Student: One arginine on the target, a DUF6455 domain-containing protein, meets both chains of this antibody Fv. How is it held?

The target is: MIGYVEAPRAWSLTRGMARVAGVNLPDAVLEGWLTRAELAEMVDRCQTCTASDACTGWLSHSGRSTVLPAFCRNKTEIEALAS

The starting design is: VH: EVQLVQSGAEVKKPGASVKVSCKASGYTFEDYWLYWVRQAPGQGLEWIGEIYPGDGAKNFNEKFKSRATLTVDTSTSTAYLELSSLRSEDTAVYYCAREDKESYWGQGTLVTVSS VL: DIQMTQSPSSLSASVGDRVTITCKASQNIRNYLAWFQQKPGKAPKGLIYSASTLFSGVPSRFSGSGSGTDFTLTISSLQPEDFATYYCQQDYDIPLTFGQGTKVEIK

Backbone model:
Amino acid sequence: MIGYVEAPRAWSLTRGMARVAGVNLPDAVLEGWLTRAELAEMVDRCQTCTASDACTGWLSHSGRSTVLPAFCRNKTEIEALAS
Amino acid sequence: EVQLVQSGAEVKKPGASVKVSCKASGYTFEDYWLYWVRQAPGQGLEWIGEIYPGDGAKNFNEKFKSRATLTVDTSTSTAYLELSSLRSEDTAVYYCAREDKESYWGQGTLVTVSS
Amino acid sequence: DIQMTQSPSSLSASVGDRVTITCKASQNIRNYLAWFQQKPGKAPKGLIYSASTLFSGVPSRFSGSGSGTDFTLTISSLQPEDFATYYCQQDYDIPLTFGQGTKVEIK
Repeated sequence: MIGYVEAPRAWSLTRGMARVAGVNLPDAVLEGWLTRAELAEMVDRCQTCTASDACTGWLSHSGRSTVLPAFCRNKTEIEALAS
Repeated sequence: EVQLVQSGAEVKKPGASVKVSCKASGYTFEDYWLYWVRQAPGQGLEWIGEIYPGDGAKNFNEKFKSRATLTVDTSTSTAYLELSSLRSEDTAVYYCAREDKESYWGQGTLVTVSS
Repeated sequence: DIQMTQSPSSLSASVGDRVTITCKASQNIRNYLAWFQQKPGKAPKGLIYSASTLFSGVPSRFSGSGSGTDFTLTISSLQPEDFATYYCQQDYDIPLTFGQGTKVEIK
């Protein structure tokens, strides 16, 4: 399954960070930029991430940004998709 | 308890459309991906696509993308698969499923396409 | 599309036997492999995900192993209720694809 997601928060944070960077993650899978497995791994990183409070706070104050915060474990992957 | 209850069997003619429903209960419908699989008589399983009810995100098997429509109604916790331009090879049992660390499947809906 | 090939197509075994079913992927799918059990007239039931992790409520006589392209489902001591068809499935990339199935018959 996409993102063995038991906790909707992990998917919401992953998707939120991507949307701030202008990335639609399901569309990236459909278009072949991202495998389904890679999407599942991104969500799992958020599920095990210890910076979720910082992430929530940053998302609540952010509009659009081409640069994601350094604490984000998905920063490299999301920024690579934002082209 | 989690349940996925599907609509009843359908008999259709070639060229028609069918809409299969999958009503979810026992969990927060918006929070989990739900996927559709079919099985022709005596054959194996074939994945059609998946939908996230929370935001309408979808992935499809390219084979079905032009004929299949996945939708949800969150007010009734119900997912729908519509398959158009039916052919005899679309005769199958259609299943909805929700899987993460637990596996839940609907009871299946037989769609028969014959002239 | 990633092709999944199961072996054998069918087998007959006695209660208490150790049963092994194999699944081969046409490309590296890492551990993104699940196993399902289906009894006649019933929906499939998940047994194993991520190659080796049991779904909740699945008996411990079921186990999975492998990574990359070669995977194995093992039933350590076949029970009468294990008469079914077994499918492997990859969820590494879309479209999700299933093996052709392995029918297990009890002698």

Tutor: Target R36 forms salt bridges with heavy-chain E50 and light-chain D91, numbering sequentially along each chain. Nearby, target P26, V29 and L30 offer a nonpolar helical surface. All structures and outcomes here are computed rather than measured, and may not reflect real binding.

Student: What does light-chain Y32W do to binding?

Tutor: It is predicted to weaken binding. This CDR-L1 tyrosine rests against target A37 and hydrogen-bonds to target E41. Tryptophan may be too bulky here, though the variant has no reliable pose to confirm that.

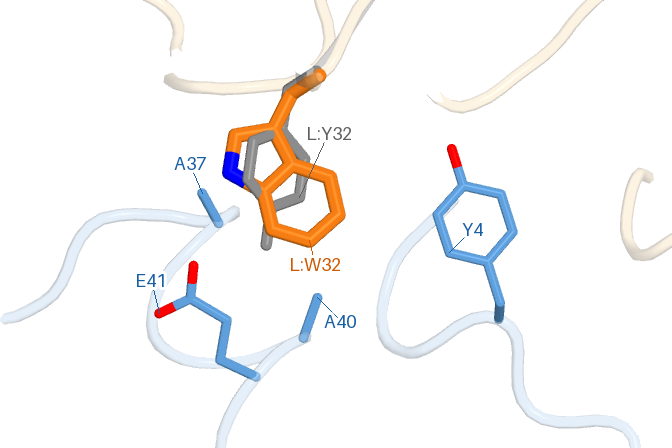
Light-chain Y32W overlaid on the earlier pose, with the old side chain gray, the new one orange, and target Y4, A37, A40 and E41 blue. Dashes in these pictures mark polar contacts in a single prediction; the text counts only contacts that most of the models share.

Student: Which binds more strongly, the starting design or a variant with light-chain S50G and D93H?

Tutor: The starting design, by prediction. Light-chain S50 makes no steady target contact, while light-chain D93 touches target T35 and hydrogen-bonds to the target R36 backbone. That makes the histidine suspect, but the pose is uncertain and neither mutation is isolated.

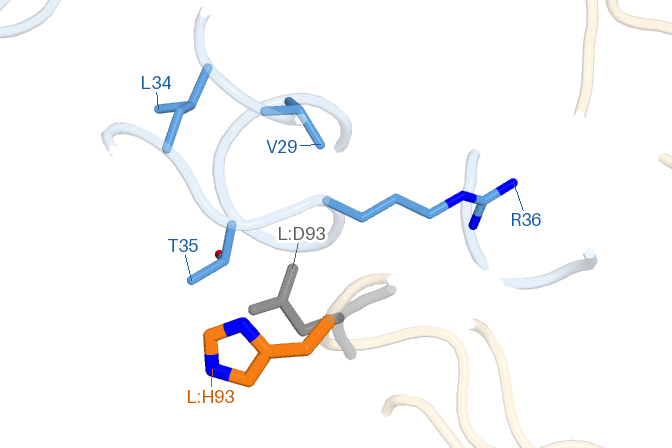
Light-chain D93H beside target V29, L34, T35 and R36.

Student: Is light-chain L96Q harmful or helpful?

Tutor: Harmful, the prediction suggests. This CDR-L3 leucine lies against target R36, and with glutamine the antibody finds no dependable placement. A polar amide may be a poorer neighbour for the arginine's hydrocarbon stem.

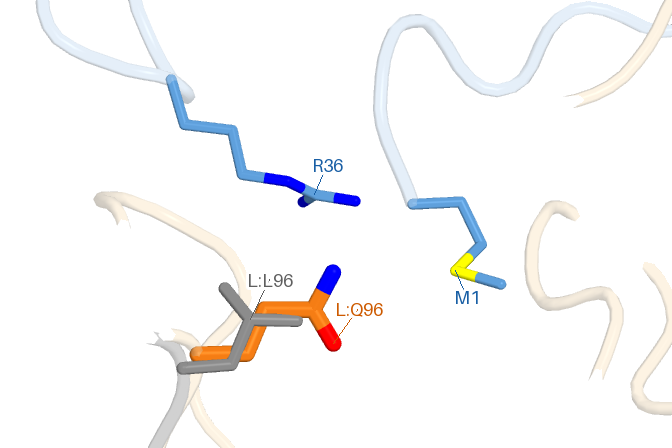
Light-chain L96Q overlaid on the earlier pose, near target M1 and R36.

Student: Would one anticipate weaker binding from heavy-chain N59F?

Tutor: No, better binding is predicted. In CDR-H2, asparagine touches only target L30, whereas phenylalanine reaches target P26, V29, L30 and L39. The ring probably helps by shielding that nonpolar patch from water. This becomes the best design so far, on which further mutations build.

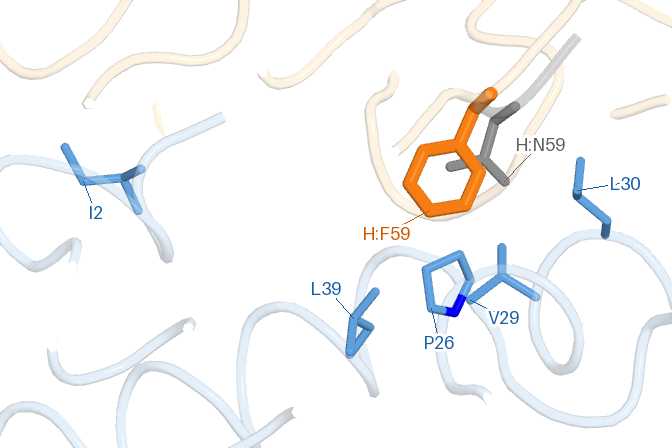
Heavy-chain N59F with target P26, V29, L30 and L39.

Student: Does the variant with heavy-chain D55I and light-chain Y92W lose affinity?

Tutor: Yes, much predicted affinity is lost. Heavy-chain D55 forms a salt bridge with target R15 and a hydrogen bond with target W11, neither possible for isoleucine's side chain. Light-chain Y92 lies against target T35 and A37 and makes backbone hydrogen bonds. With no trustworthy new pose, either mutation could be responsible.

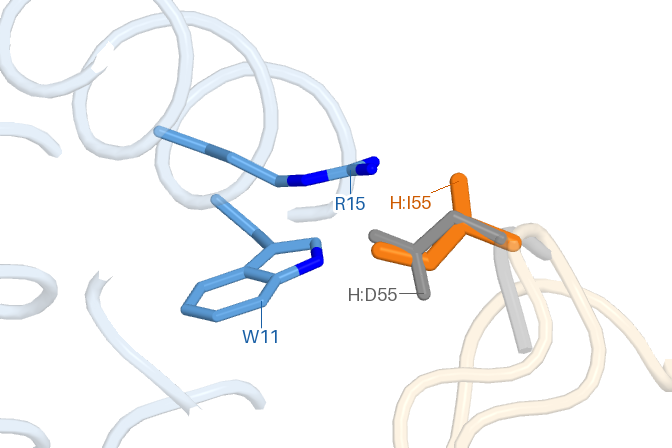
Heavy-chain D55I overlaid on the earlier pose, near target W11 and R15.

Student: Do light-chain R30G and I94G sacrifice binding strength?

Tutor: Yes, a large loss is expected. Light-chain R30 pairs with the opposite charge of target E41, and light-chain I94 nestles against target V29, L30 and R36. Glycines remove both side chains and may loosen the loops; no clear binding arrangement emerges.

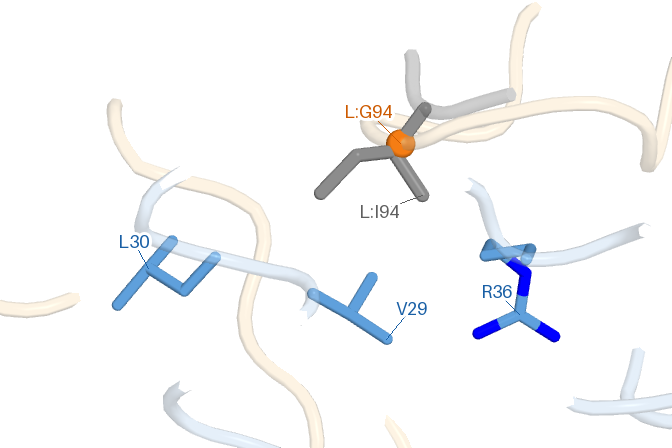
Light-chain I94G beside target V29, L30 and R36.

Student: What do heavy-chain D55W and light-chain D93W do to binding?

Tutor: They greatly weaken predicted binding, leaving the pose unresolved. Two small acids, one paired with target R15 and one bonded to the target R36 backbone, become large rings. Lost polar contacts and crowding are both plausible causes.

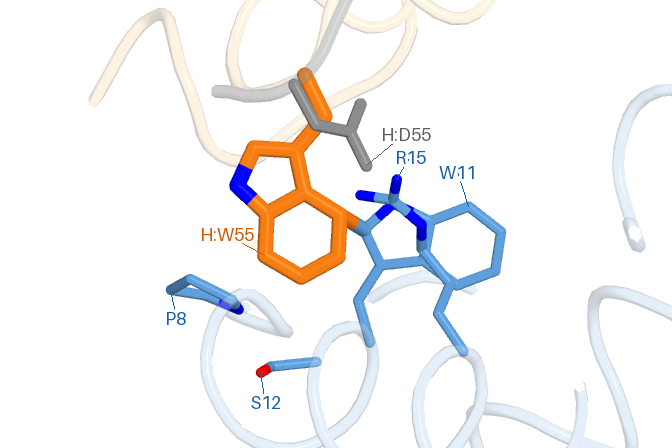
Heavy-chain D55W near target P8, W11, S12 and R15.

Student: How does heavy-chain D55A with light-chain Y92F rank against the best design so far?

Tutor: Far below it in predicted binding. Alanine cannot keep the salt bridge to target R15, while phenylalanine retains a ring that could still meet target T35 and A37. The missing acid is the likelier cause, but the mutations are paired and the pose is unreliable.

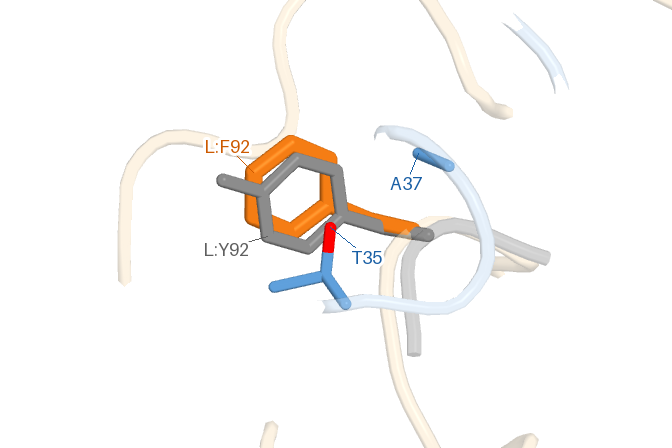
Light-chain Y92F beside target T35 and A37.

Student: Does heavy-chain Y52T help or harm?

Tutor: It apparently harms modelled binding. This CDR-H2 tyrosine leans on target W11, whereas threonine only grazes target V5. That valine also gains contact with heavy-chain W33 and loses it with heavy-chain D100. Threonine seems too short to replace the aromatic packing.

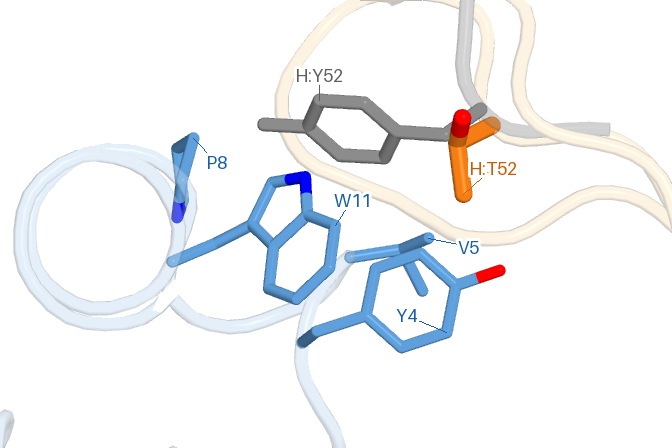
Heavy-chain Y52T with target Y4, V5, P8 and W11.

Student: Should one expect heavy-chain Y32A with light-chain Y32F to bind less well?

Tutor: No, better binding is expected, and both are carried forward. In CDR-H1, the tyrosine only brushes target V5, while alanine sits against target E6. The light-chain ring keeps its contacts with target A37 and E41 but gives up its hydrogen bond, which therefore seems dispensable. Neither mutation can be credited alone.

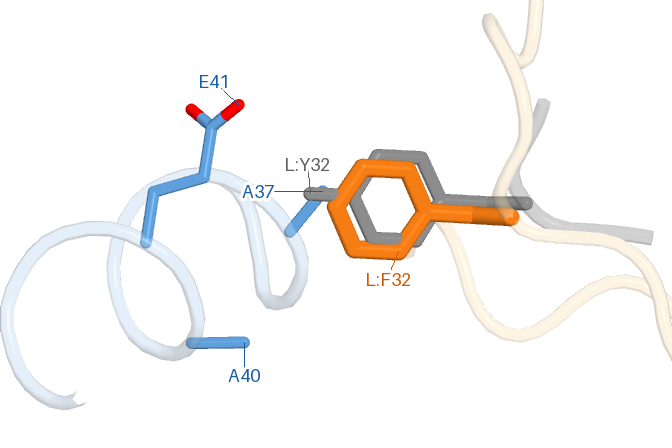
Light-chain Y32F beside target A37, A40 and E41.

Student: Does the light-chain L96M variant lose affinity?

Tutor: Yes, predicted affinity falls. Methionine touches target R36 just as leucine does, so the local contacts do not explain it. Elsewhere, heavy-chain F60 loses contact with target L30.

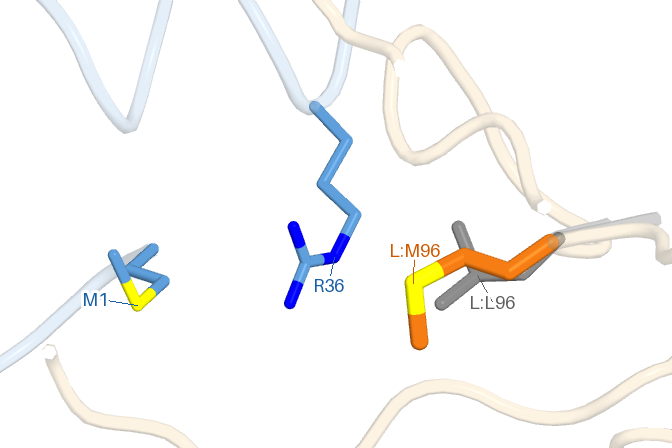
Light-chain L96M near target M1 and R36.

Student: Is strength sacrificed by heavy-chain E99G with light-chain I94V?

Tutor: Yes, computed strength drops sharply. The CDR-H3 glutamate rests on target Y4, which glycine scarcely reaches. Valine keeps target R36 but loses target V29 and L30, and heavy-chain F60 also parts from that leucine. Both shorter side chains probably leave gaps.

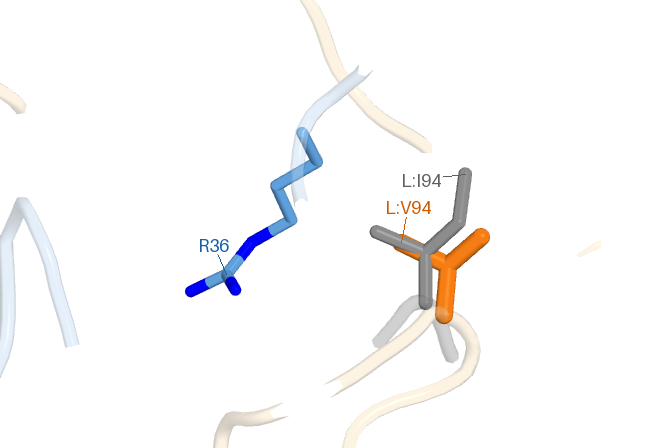
Light-chain I94V beside target R36, with the earlier binder overlaid on the new pose.

Student: What do light-chain D91Y and D93N do to binding?

Tutor: They greatly strengthen predicted binding, and both are kept. Light-chain position 91 trades its salt bridge and hydrogen bond with target R36 for packing against target G3 and Y4, while light-chain N93 preserves the aspartate's contacts. Heavy-chain W33 gains packing and a backbone hydrogen bond with target E6, heavy-chain Y35 meets target Y4, and the like-charge approach between heavy-chain D100 and target E6 disappears. Together, the mutations seem to seat the target's N-terminal loop better.

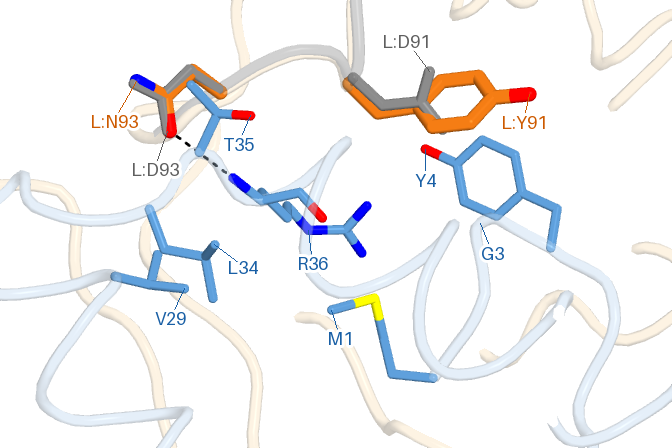
Light-chain D91Y and D93N with target G3, Y4, T35 and R36.

Student: Which binds more strongly, the best design so far or a variant with heavy-chain A32R and W33K?

Tutor: The best design so far, by a wide predicted margin. Heavy-chain W33 contacts target M1, E6 and W11; lysine instead puts a positive charge near target R36, probably repelling it. The new arginine only skims target E6 and P8, and CDR-H3 loses hydrogen bonds to the backbone of target Y4 and E6.

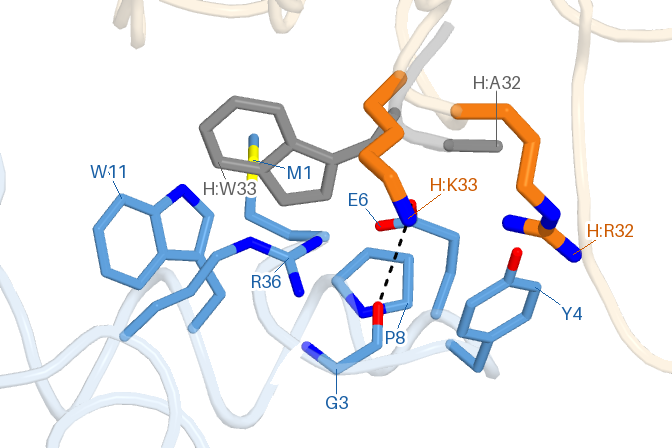
Heavy-chain A32R and W33K with target M1, E6, P8, W11 and R36.

Student: Are heavy-chain D55H and F59G harmful or helpful?

Tutor: Very harmful, by prediction, with no convincing pose. The pair removes both the acid facing target R15 and the ring covering the patch around target L30, plausibly costing CDR-H2 its grip.

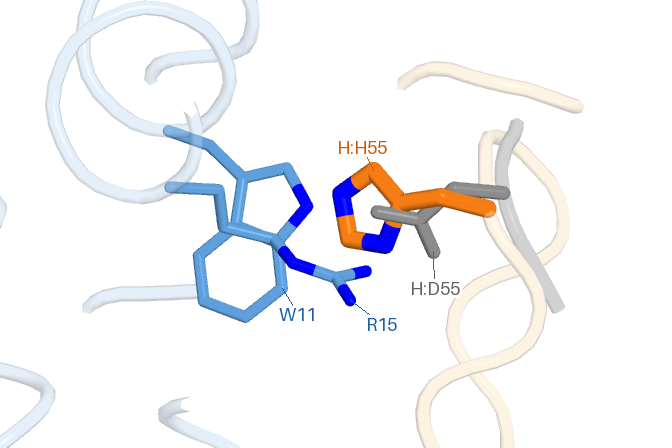
Heavy-chain D55H overlaid on the earlier pose, beside target W11 and R15.

Student: Would one anticipate weaker binding with heavy-chain A57L and F59Y?

Tutor: Yes, much weaker binding is predicted. Leucine keeps alanine's contact with target P26 and adds target W11. Tyrosine hydrogen-bonds to the target P26 backbone but loses target L39. The pose shifts, and heavy-chain W33 leaves target E6 and W11 for target Y4. Extra bulk or a hydroxyl in a nonpolar patch may displace the antibody.

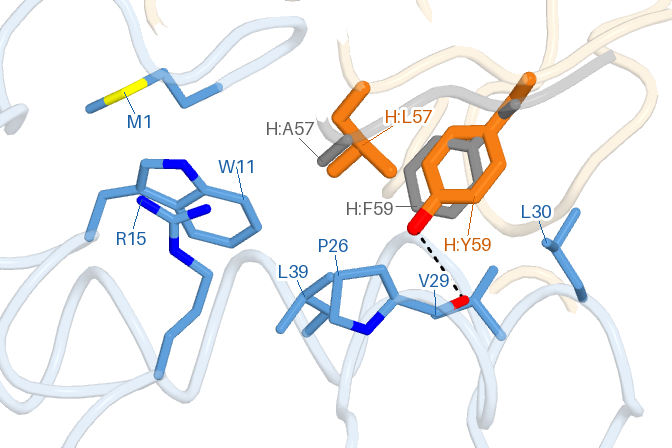
Heavy-chain A57L and F59Y with target W11, P26, V29, L30 and L39.

Student: Does heavy-chain E99D with light-chain F32Y lose affinity?

Tutor: No, predicted affinity is about the same, and the best design so far stays. Aspartate still touches target Y4, tyrosine restores the hydrogen bond to target E41, and light-chain F36 gains contact with target Y4. The added contacts bring no evident net benefit.

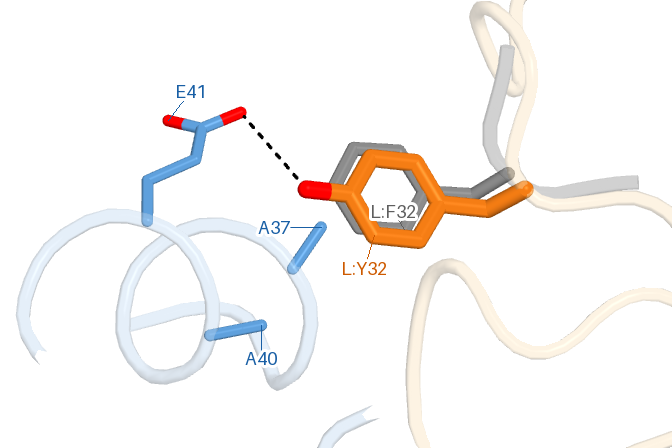
Light-chain F32Y beside target A37, A40 and E41.

Student: Which design is best overall?

Tutor: The one combining heavy-chain Y32A and N59F with light-chain Y32F, D91Y and D93N. It is predicted to bind far better than the start, with a confidently modelled interface.

Its sequence is: VH: EVQLVQSGAEVKKPGASVKVSCKASGYTFEDAWLYWVRQAPGQGLEWIGEIYPGDGAKFFNEKFKSRATLTVDTSTSTAYLELSSLRSEDTAVYYCAREDKESYWGQGTLVTVSS VL: DIQMTQSPSSLSASVGDRVTITCKASQNIRNFLAWFQQKPGKAPKGLIYSASTLFSGVPSRFSGSGSGTDFTLTISSLQPEDFATYYCQQYYNIPLTFGQGTKVEIK

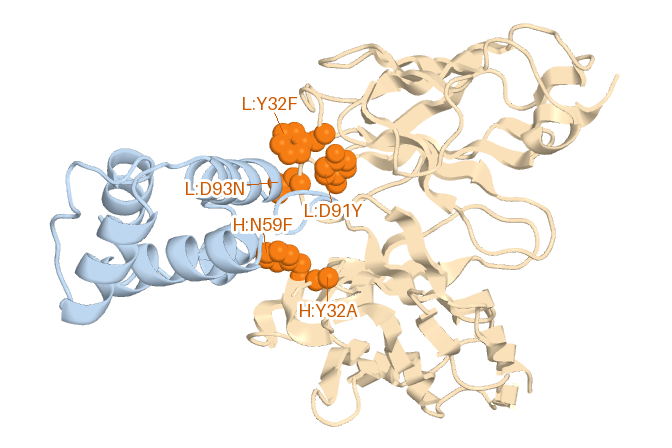
The whole final complex, with the target pale blue, the binder pale orange, and side chains that differ from the start as orange spheres.

Student: What does this target want from a binder?

Tutor: The predictions favor nonpolar cover around target V29 and L30: phenylalanine at heavy-chain 59, the only gain traced to a single mutation, alongside isoleucine at light-chain 94. They favor aromatics at light-chain 91 and heavy-chain 33 and 52, against the target's N-terminal loop and W11. Target R36 suits leucine at light-chain 96 and keeps its salt bridge with heavy-chain E50, while its light-chain salt bridge appears expendable.

They also favor an acid at heavy-chain 55 facing target R15, though every replacement there comes with another mutation. Small polar side chains fit light-chain 93, alanine fits heavy-chain 32 and 57, and phenylalanine or tyrosine fits light-chain 32. They argue against glycine at packing positions, positive charge near target R36, and extra bulk where a smaller side chain already fits.